Mutations in a minibinder against a Marinoscillum sulfotransferase domain-containing protein

The target was a sulfotransferase domain-containing protein from Marinoscillum.

Target sequence: MIITPDFVWTHMAKTGGYSVHRMISLVGDENIQLDPLGGEWSDYRRHEPFWMRSEKCGYDITANKIKVLTIRRLPAWILSFGEFKKREEGFEFDLQELSKGYFKHEKRDMVSGGLSDPGSYDTHHADEALAYYRPETIDHWWKQESLNEDVVCFLGRFYTLTPLQIKQMSCSHENSNEYDRNLGKRFSQRQLEELYHNCPLWSTYEQKVYGSLLV

Starting binder sequence: MEELEREIDELLRRLRRRRVRISVPFELFREMRRYGSGPVVTDDGIEFRYRGRRIRVFATPEEIESPEIRELLRRLYDLQHMFFMRLFGPD

Predicted complex (target, then binder):
């Protein structure tokens, strides 16, 4: 999570959050609070939703601030999630199953060993992931596909950025998992239609933020 | 995870020593609709899933603001978030 005098942003996974941290750190404002990017369990703290942080603190951490969330095109998010699990955990994924909402879970997921049971889920896992952040409470969105431009434009509302800062922010790039990112090659048209049909919440917010779906 | 669970166990034990009523149903909690379902605050306490059991800690709204019950809620939110992150990954 990043907390500034004017806005708060939290790192939804697979939406380019490391690039956001790098760009905001280039502002050089000492009043900006940055959750750590590395270390032990504290690494997960940067991904906390605003409501959960407020509940834990006992006060509204978003009071008088713009609530910002990063979003990604749903097919690209699904592919990034599957390829990440493959790289980090050796988990083989099937895009047909992911389009239906069935994520294979880790064998090491101790108390939640039943979470990938297809019979126990009413909601697609992608929509569960989005719902966790309470998207109806978000005031402003950054698109992963135009992240650097969106962040630079937004920061310009609160900071007088130098030409050097703008250049450094515009060239910020996060290391990404290496895989084929061609959505038209990875997904059939039927798989895309099924995916958006099974994710009505993500479809609603993708339509709102992008003005379209990829179908 | 083991350290977080030890802290929760200690908080529950401390609440019992203070005569706080805690209900642990004999039957295992069967609803698995959401990964790492978090605590629910109600008029008469908090309800949560912990180690496959549905647990109730009975408290008035005023008692829920007590330091011990607030600390229990913080640790239960930490547990919920850890389960979420194991499924959806940090990166």
């Amino acid at each position: 999570m990043i907390i500034t005098p004017d806005f708060v942003w939290t790192h939804m996974a697979k939406t380019g959050g490391y690039s956001v941290h790098r760009m905001i750190s280039l502002v050089g404002d000492e009043n900006i609070q940055l959750d750590p990017l590395g270390g032990e369990w504290s690494d997960y703290r940067r991904h906390e939703p605003f409501w959960m942080r407020s509940e834990k603190c006992g006060y509204d951490i978003t009071a008088n601030k713009i609530k910002v969330l990063t979003i990604r095109r749903l097919p690209a998010w699904i592919l990034s999630f599957g390829e990440f699990k493959k790289r980090e955990e050796g988990f083989e994924f099937d895009l047909q199953e992911l389009s239906k909402g069935y994520f294979k879970h880790e064998k090491r997921d101790m108390v939640s060993g039943g979470l990938s049971d297809p019979g126990s889920y009413d909601t697609h896992h992608a929509d569960e992931a989005l719902a966790y952040y309470r998207p109806e409470t978000i005031d402003h969105w950054w698109k992963q596909e135009s992240l650097n431009e969106d962040v630079v434009c937004f920061l310009g509302r609160f900071y007088t950025l130098t030409p050097l800062q703008i250049k450094q922010m515009s060239c910020s790039h996060e290391n990404s998992n290496e895989y084929d990112r061609n959505l038209g090659k990875r997904f059939s048209q039927r798989q895309l239609e099924e995916l958006y049909h099974n994710c009505p919440l993500w479809s609603t917010y993708e339509q709102k933020v992008y003005g379209s779906l990829l179908v | 995870m083991e350290e977080l669970e030890r802290e929760i166990d200690e908080l529950l034990r401390r609440l019992r020593r203070r005569r706080v009523r805690i209900s642990v149903p004999f039957e295992l909690f069967r609803e698995m609709r959401r990964y790492g379902s978090g605590p629910v605050v109600t008029d008469d306490g908090i309800e949560f899933r912990y180690r496959g059991r549905r647990i109730r800690v009975f408290a008035t709204p005023e008692e829920i603001e007590s330091p011990e019950i607030r600390e229990l809620l913080r640790r239960l939110y930490d547990l919920q978030h850890m389960f979420f992150m194991r499924l959806f990954g940090p990166d």

All structures and effects on binding described here were computed, and none was tested by experiment.

The first step changed the binder's loop residue Arg33 to Tyr and its helix 3 residue Arg74 to Trp. With these mutations, the complex was predicted to be far less stable. Arg33 had only grazed target Ser120, while Arg74 had rested against target Lys56. The variant could not be placed reliably on the target, so its contacts offered no explanation. The starting design was kept.

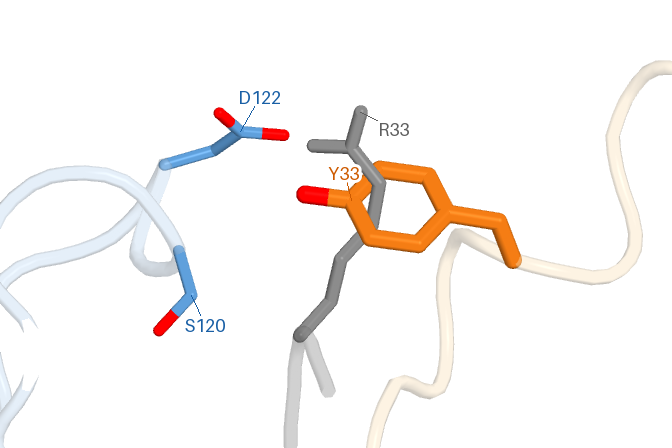
Arg33 to Tyr, overlaid on the earlier pose, with the old side chain in gray, the new one in orange, and target Ser120 and Asp122 in blue. Here and below, any dashes link polar atoms that lie close in one sampled model; only those that persist from model to model count as bonds in the text.

The next step changed Tyr35 to Ser and Gly89 to Met, both in binder loops. This binder roughly matched the starting design in predicted binding and was not kept. Ser35 gave up the tyrosine's packing on target Ser112 and Leu115, and Met89, like the glycine, only brushed the target. The pose shifted, and binder Pro90 and Asp91 lost contacts with target Tyr44, Lys14 and Tyr18. Why these losses cost so little was unclear.

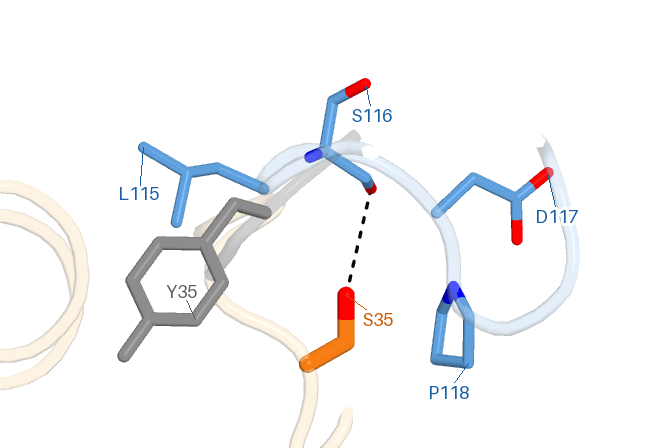
Tyr35 to Ser, with the old binder overlaid on the new pose, near target Leu115, Ser116, Asp117 and Pro118.

For Val57 to Ile in strand 2 and Met85 to Ala in helix 3, the computed binding outlook was negative. Binder position 57 made no lasting target contact in either form. Met85 had packed against target Tyr44 and His47, whereas alanine reached only Tyr44. The shorter side chain probably left these rings less well covered, although the mutations were not tried separately. Both were dropped.

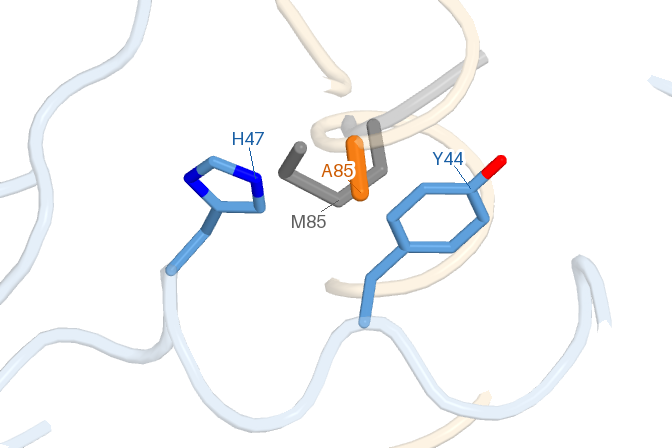
Met85 to Ala beside target Tyr44 and His47.

Carrying Phe83 to Leu and Met85 to Leu, both in helix 3, the binder was expected to attach about as firmly as before. Position 83 traded target Val111 for Ser112. Leu85 kept the packing on target Tyr44 and His47 and added Trp41, suggesting that another sizeable hydrophobic side chain could replace methionine against this aromatic patch. The starting design remained the best design so far.

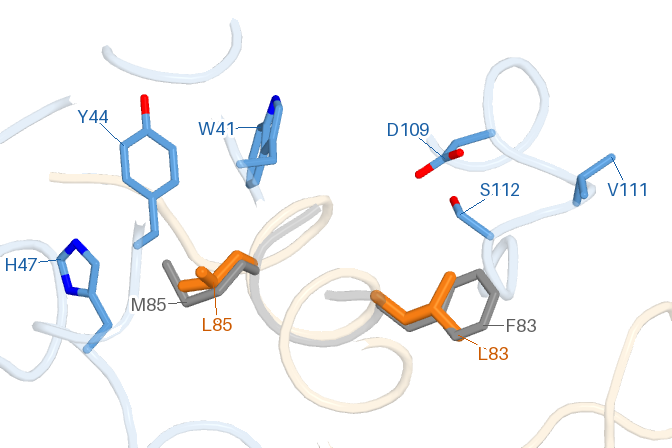
Met85 to Leu and Phe83 to Leu with target Trp41, Tyr44, His47, Val111 and Ser112.

Once the binder acquired Met32 to Arg in a loop and Phe88 to Val in helix 3, the complex was predicted to be more stable. Met32 had hardly reached target Ser120, but arginine hydrogen-bonded to it and formed a salt bridge with target Asp117. Val88 gave up the phenylalanine's packing on target Trp77, Phe81, Phe103, His125 and Ala129, while the backbones of binder Val88 and Gly89 gained hydrogen bonds to target Lys14. The smaller residue may have let the binder's tail settle differently, but neither mutation could be credited alone. Both were carried forward.

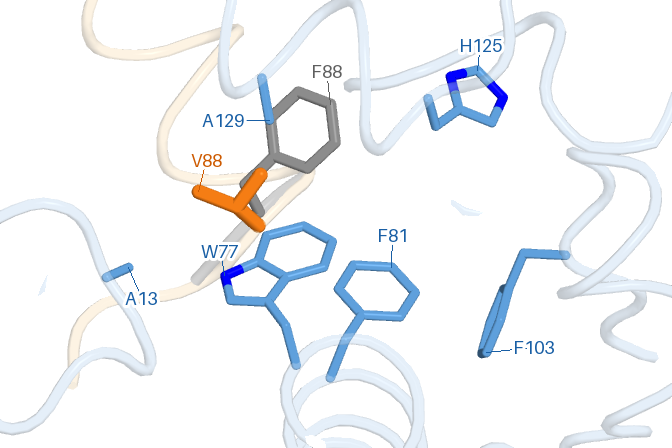
Phe88 to Val among target Ala13, Trp77, Phe81, Phe103, His125 and Ala129.

The binder with Arg32 to Leu in the loop and His81 to Leu in helix 3 fell far below the best design so far in predicted binding. Leu32 lost the arginine's contacts with target Asp117 and Ser120. His81 had hydrogen-bonded to target Tyr132 and the backbone of target Tyr44. Leucine, whose side chain cannot make such bonds, still packed on target Tyr44 and Glu48 but lost His47 and Met52. Losing the histidine's combination of polar bonding and ring packing was a plausible cause. Neither mutation was kept.

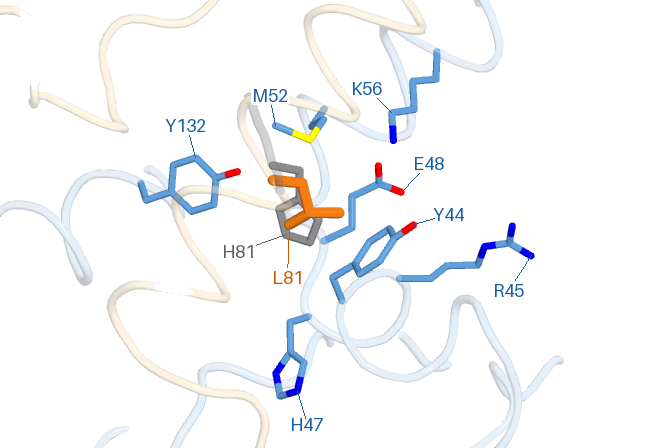
His81 to Leu with target Tyr44, His47, Glu48, Met52 and Tyr132.

For Arg70 to Tyr and Arg86 to Tyr, both in helix 3, the modeled binding outlook was strongly negative. Arg70 had hydrogen-bonded to the backbone of target Glu55, and Arg86 had used its own backbone to bond to target Lys85. No dependable pose emerged for the variant. Replacing flexible, positive side chains with rings may have suited this glutamate-bearing surface poorly, and the pair was discarded.

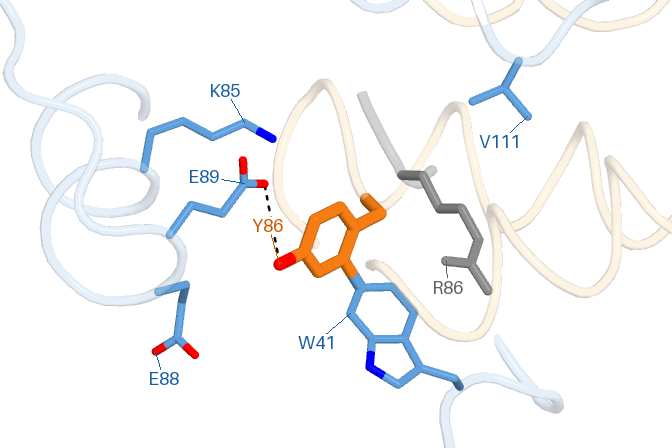
Arg86 to Tyr with target Trp41, Lys85, Glu88, Glu89 and Val111.

Carrying Arg30 to Lys in a loop and Phe83 to Gln in helix 3, the binder was predicted to hold on with about equal firmness. Position 30 had no stable contact before or after, and Gln83 only skimmed target Val111, where phenylalanine had packed. In a shifted pose, binder Arg34 gained contacts with target Gly101, Tyr121 and Thr123, while binder Tyr35 left target Tyr132. Gains and losses may have balanced, and the mutations were not retained.

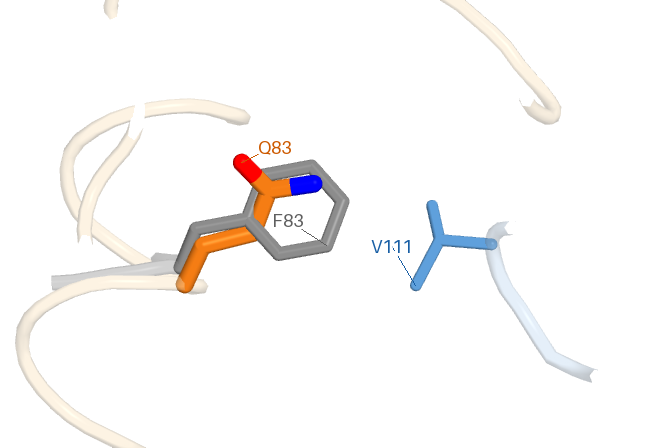
Phe83 to Gln beside target Val111.

With Arg32 to Glu in the loop and Phe83 to Met in helix 3, the complex was expected to be about as stable as before. Neither new side chain held a target contact, so the salt bridge to target Asp117 and the packing on target Val111 both disappeared. Tolerance of this charge reversal suggested that the bridge was dispensable, and pointed to His81 as the likelier source of the earlier loss with two leucines. The best design so far was unchanged.

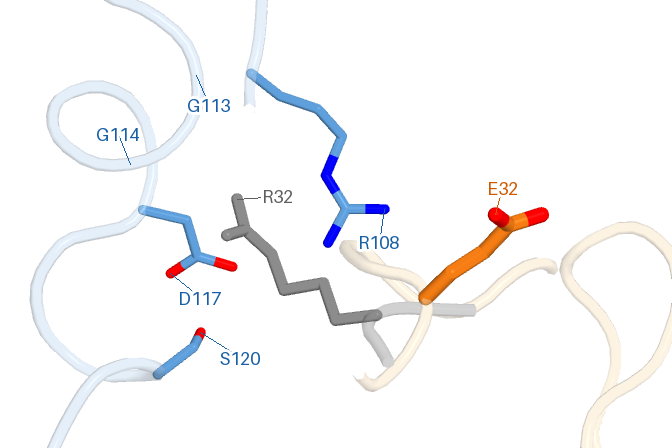
Arg32 to Glu with target Arg108, Asp117 and Ser120.

The binder with Phe83 to Ile and Phe84 to Asp, neighbors in helix 3, was predicted to bind far more weakly than the best design so far. It had no trustworthy pose. Phe84 had packed against target Ala129, Tyr132 and Tyr133, a largely nonpolar patch where burying a carboxylate would be costly. Since position 83 had tolerated several replacements, Asp84 was the more probable cause. Both mutations were dropped.

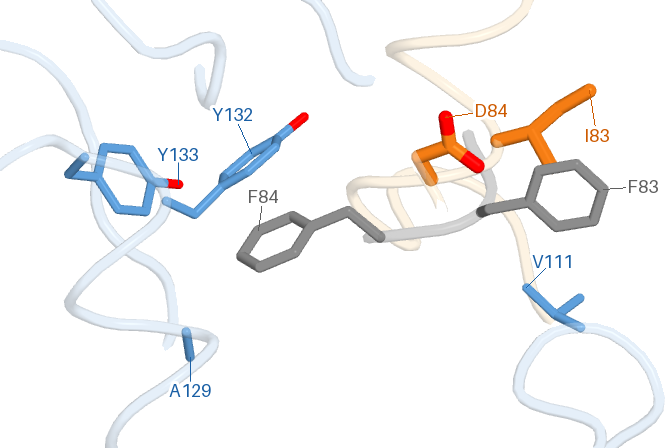
Phe84 to Asp and Phe83 to Ile, overlaid on the earlier pose, with target Val111, Ala129, Tyr132 and Tyr133.

For Pro90 to Val and Asp91 to Gln in the binder's tail, the predicted binding outlook was negative. Val90 still packed on target Trp41 and Tyr44 but lost a backbone hydrogen bond to target Lys14. Asp91 had hydrogen-bonded to target His11, Lys14 and Tyr18, whereas Gln91 merely brushed target Trp41 and Tyr44. The pose shifted, and binder Val88 and Gly89 also lost their bonds to Lys14. Proline's rigidity and aspartate's charge may together have positioned the tail, and both residues stayed.

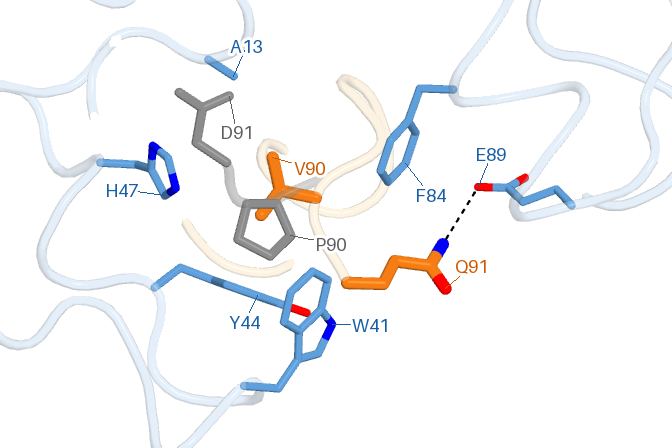
Asp91 to Gln and Pro90 to Val, with the old binder overlaid on the new pose, near target Ala13, Trp41, Tyr44, His47 and Phe84.

Carrying Arg49 to Gln in strand 1 and Phe83 to Asn in helix 3, the binder was predicted to attach more firmly. Gln49 lightly touched target Ser112 and Gly113, where arginine had made no lasting contact, and Asn83 let go of target Val111. Elsewhere, binder Arg34 gained packing on target Tyr121 and a salt bridge with target Glu128. The benefit may therefore have been indirect, and it could not be assigned to either mutation. Both were carried forward.

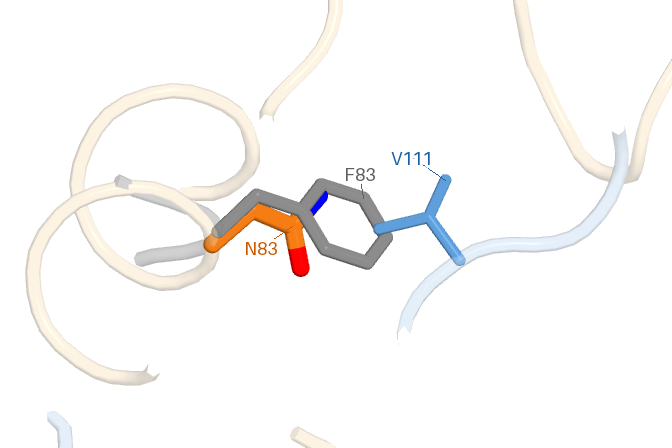
Phe83 to Asn beside target Val111.

With Asp78 to Ser and His81 to Tyr in helix 3, the complex was computed to be far less stable. Asp78 had formed a salt bridge with target Lys56, despite lying near the like charge of target Glu48. His81 had been hydrogen-bonded between target Tyr44 and Tyr132. The variant could not be positioned with confidence, but the larger tyrosine may have fitted poorly, and the missing bridge may have added to the cost. Neither mutation was kept.

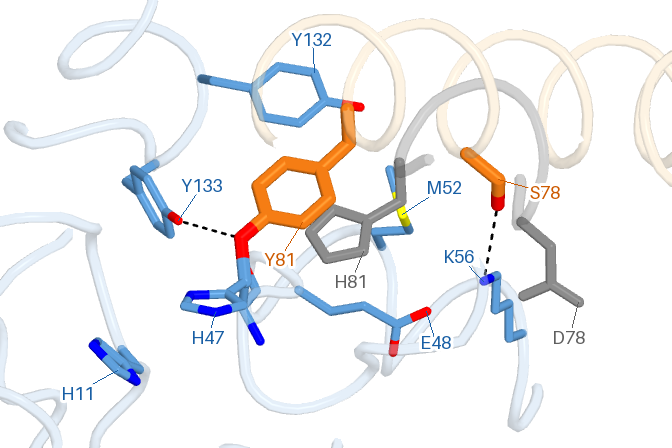
His81 to Tyr and Asp78 to Ser with target His47, Glu48, Met52, Lys56 and Tyr132.

The binder with Arg33 to Leu in the loop and Arg86 to Val in helix 3 underperformed the best design so far in modeled binding. Position 33 moved its glancing contacts from target Tyr121 and Glu128 to Ser112 and Leu115. Val86 kept the backbone bond to target Lys85 and added packing on target Arg108. These contacts did not explain the decline, though the loss of positive charge may have mattered. The pair was set aside.

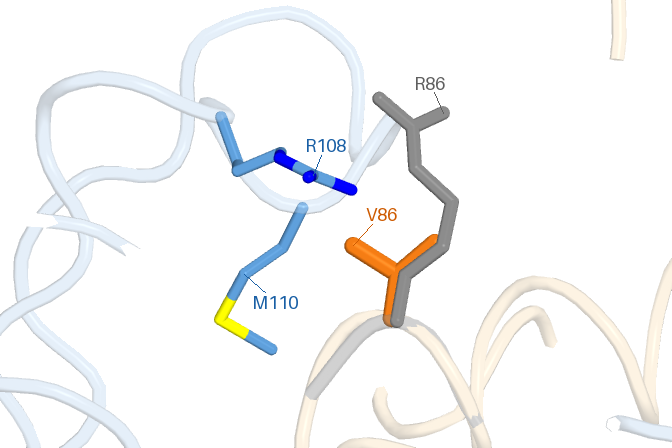
Arg86 to Val with target Arg108 and Met110.

For Gly52 to Tyr in a binder loop and Gln80 to Val in helix 3, the computed binding outlook was strongly negative. Tyr52 gained packing on target Val111, while Val80 lost the glutamine's contact with target Met52. The pose shifted, bringing binder Pro39 and Val41 onto the target but separating binder Arg34 from target Tyr121 and Glu128 and breaking binder Arg70's bond to target Glu55. Added bulk in the loop or a beta-branched residue in the helix could have been responsible. Neither was kept.

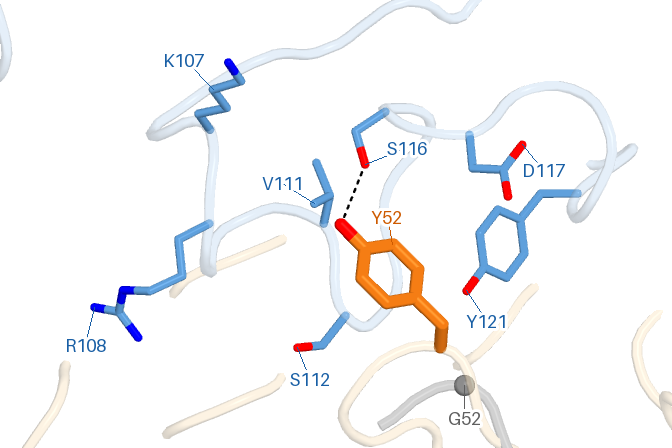
Gly52 to Tyr, with the old binder overlaid on the new pose, near target Arg108, Val111, Ser112 and Tyr121.

The best design overall carried Met32 to Arg, Arg49 to Gln, Phe83 to Asn and Phe88 to Val. It had a confidently modeled interface and was predicted to bind better than the starting design.

Final binder sequence: MEELEREIDELLRRLRRRRVRISVPFELFRERRRYGSGPVVTDDGIEFQYRGRRIRVFATPEEIESPEIRELLRRLYDLQHMNFMRLVGPD

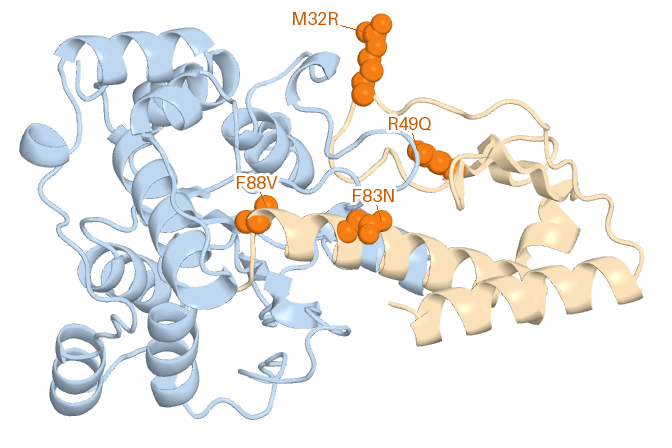
The whole final complex, with the target in pale blue, the binder in pale orange and the side chains that differ from the start as orange spheres.

The predictions favored an interface carried by binder helix 3. They preferred histidine at 81, bonding to target Tyr44 and Tyr132, phenylalanine at 84 against target Ala129, Tyr132 and Tyr133, and methionine or leucine at 85 against target Tyr44 and His47. Binder Arg70, Arg74, Tyr77, Asp78 and Gln80 lined the target helix spanning Trp51 to Lys56, though their individual contributions were not isolated. Neither position 83 nor 88 needed an aromatic ring.

Outside the helix, the predictions favored a Gly89, Pro90 and Asp91 tail hydrogen-bonded around target His11 and Lys14. In the final model, binder Arg34 paired with target Glu106 and Glu128, and binder Arg32 with target Asp122, although Arg32 had appeared replaceable. With the caution that every mutation came in a pair, the predictions argued against leucine or tyrosine at 81, a negative charge at 84, a very small side chain at 85, altering Pro90 and Asp91 together, combining bulk at 52 with valine at 80, and exchanging the arginines at 33, 70, 74 and 86 for aromatic or aliphatic residues.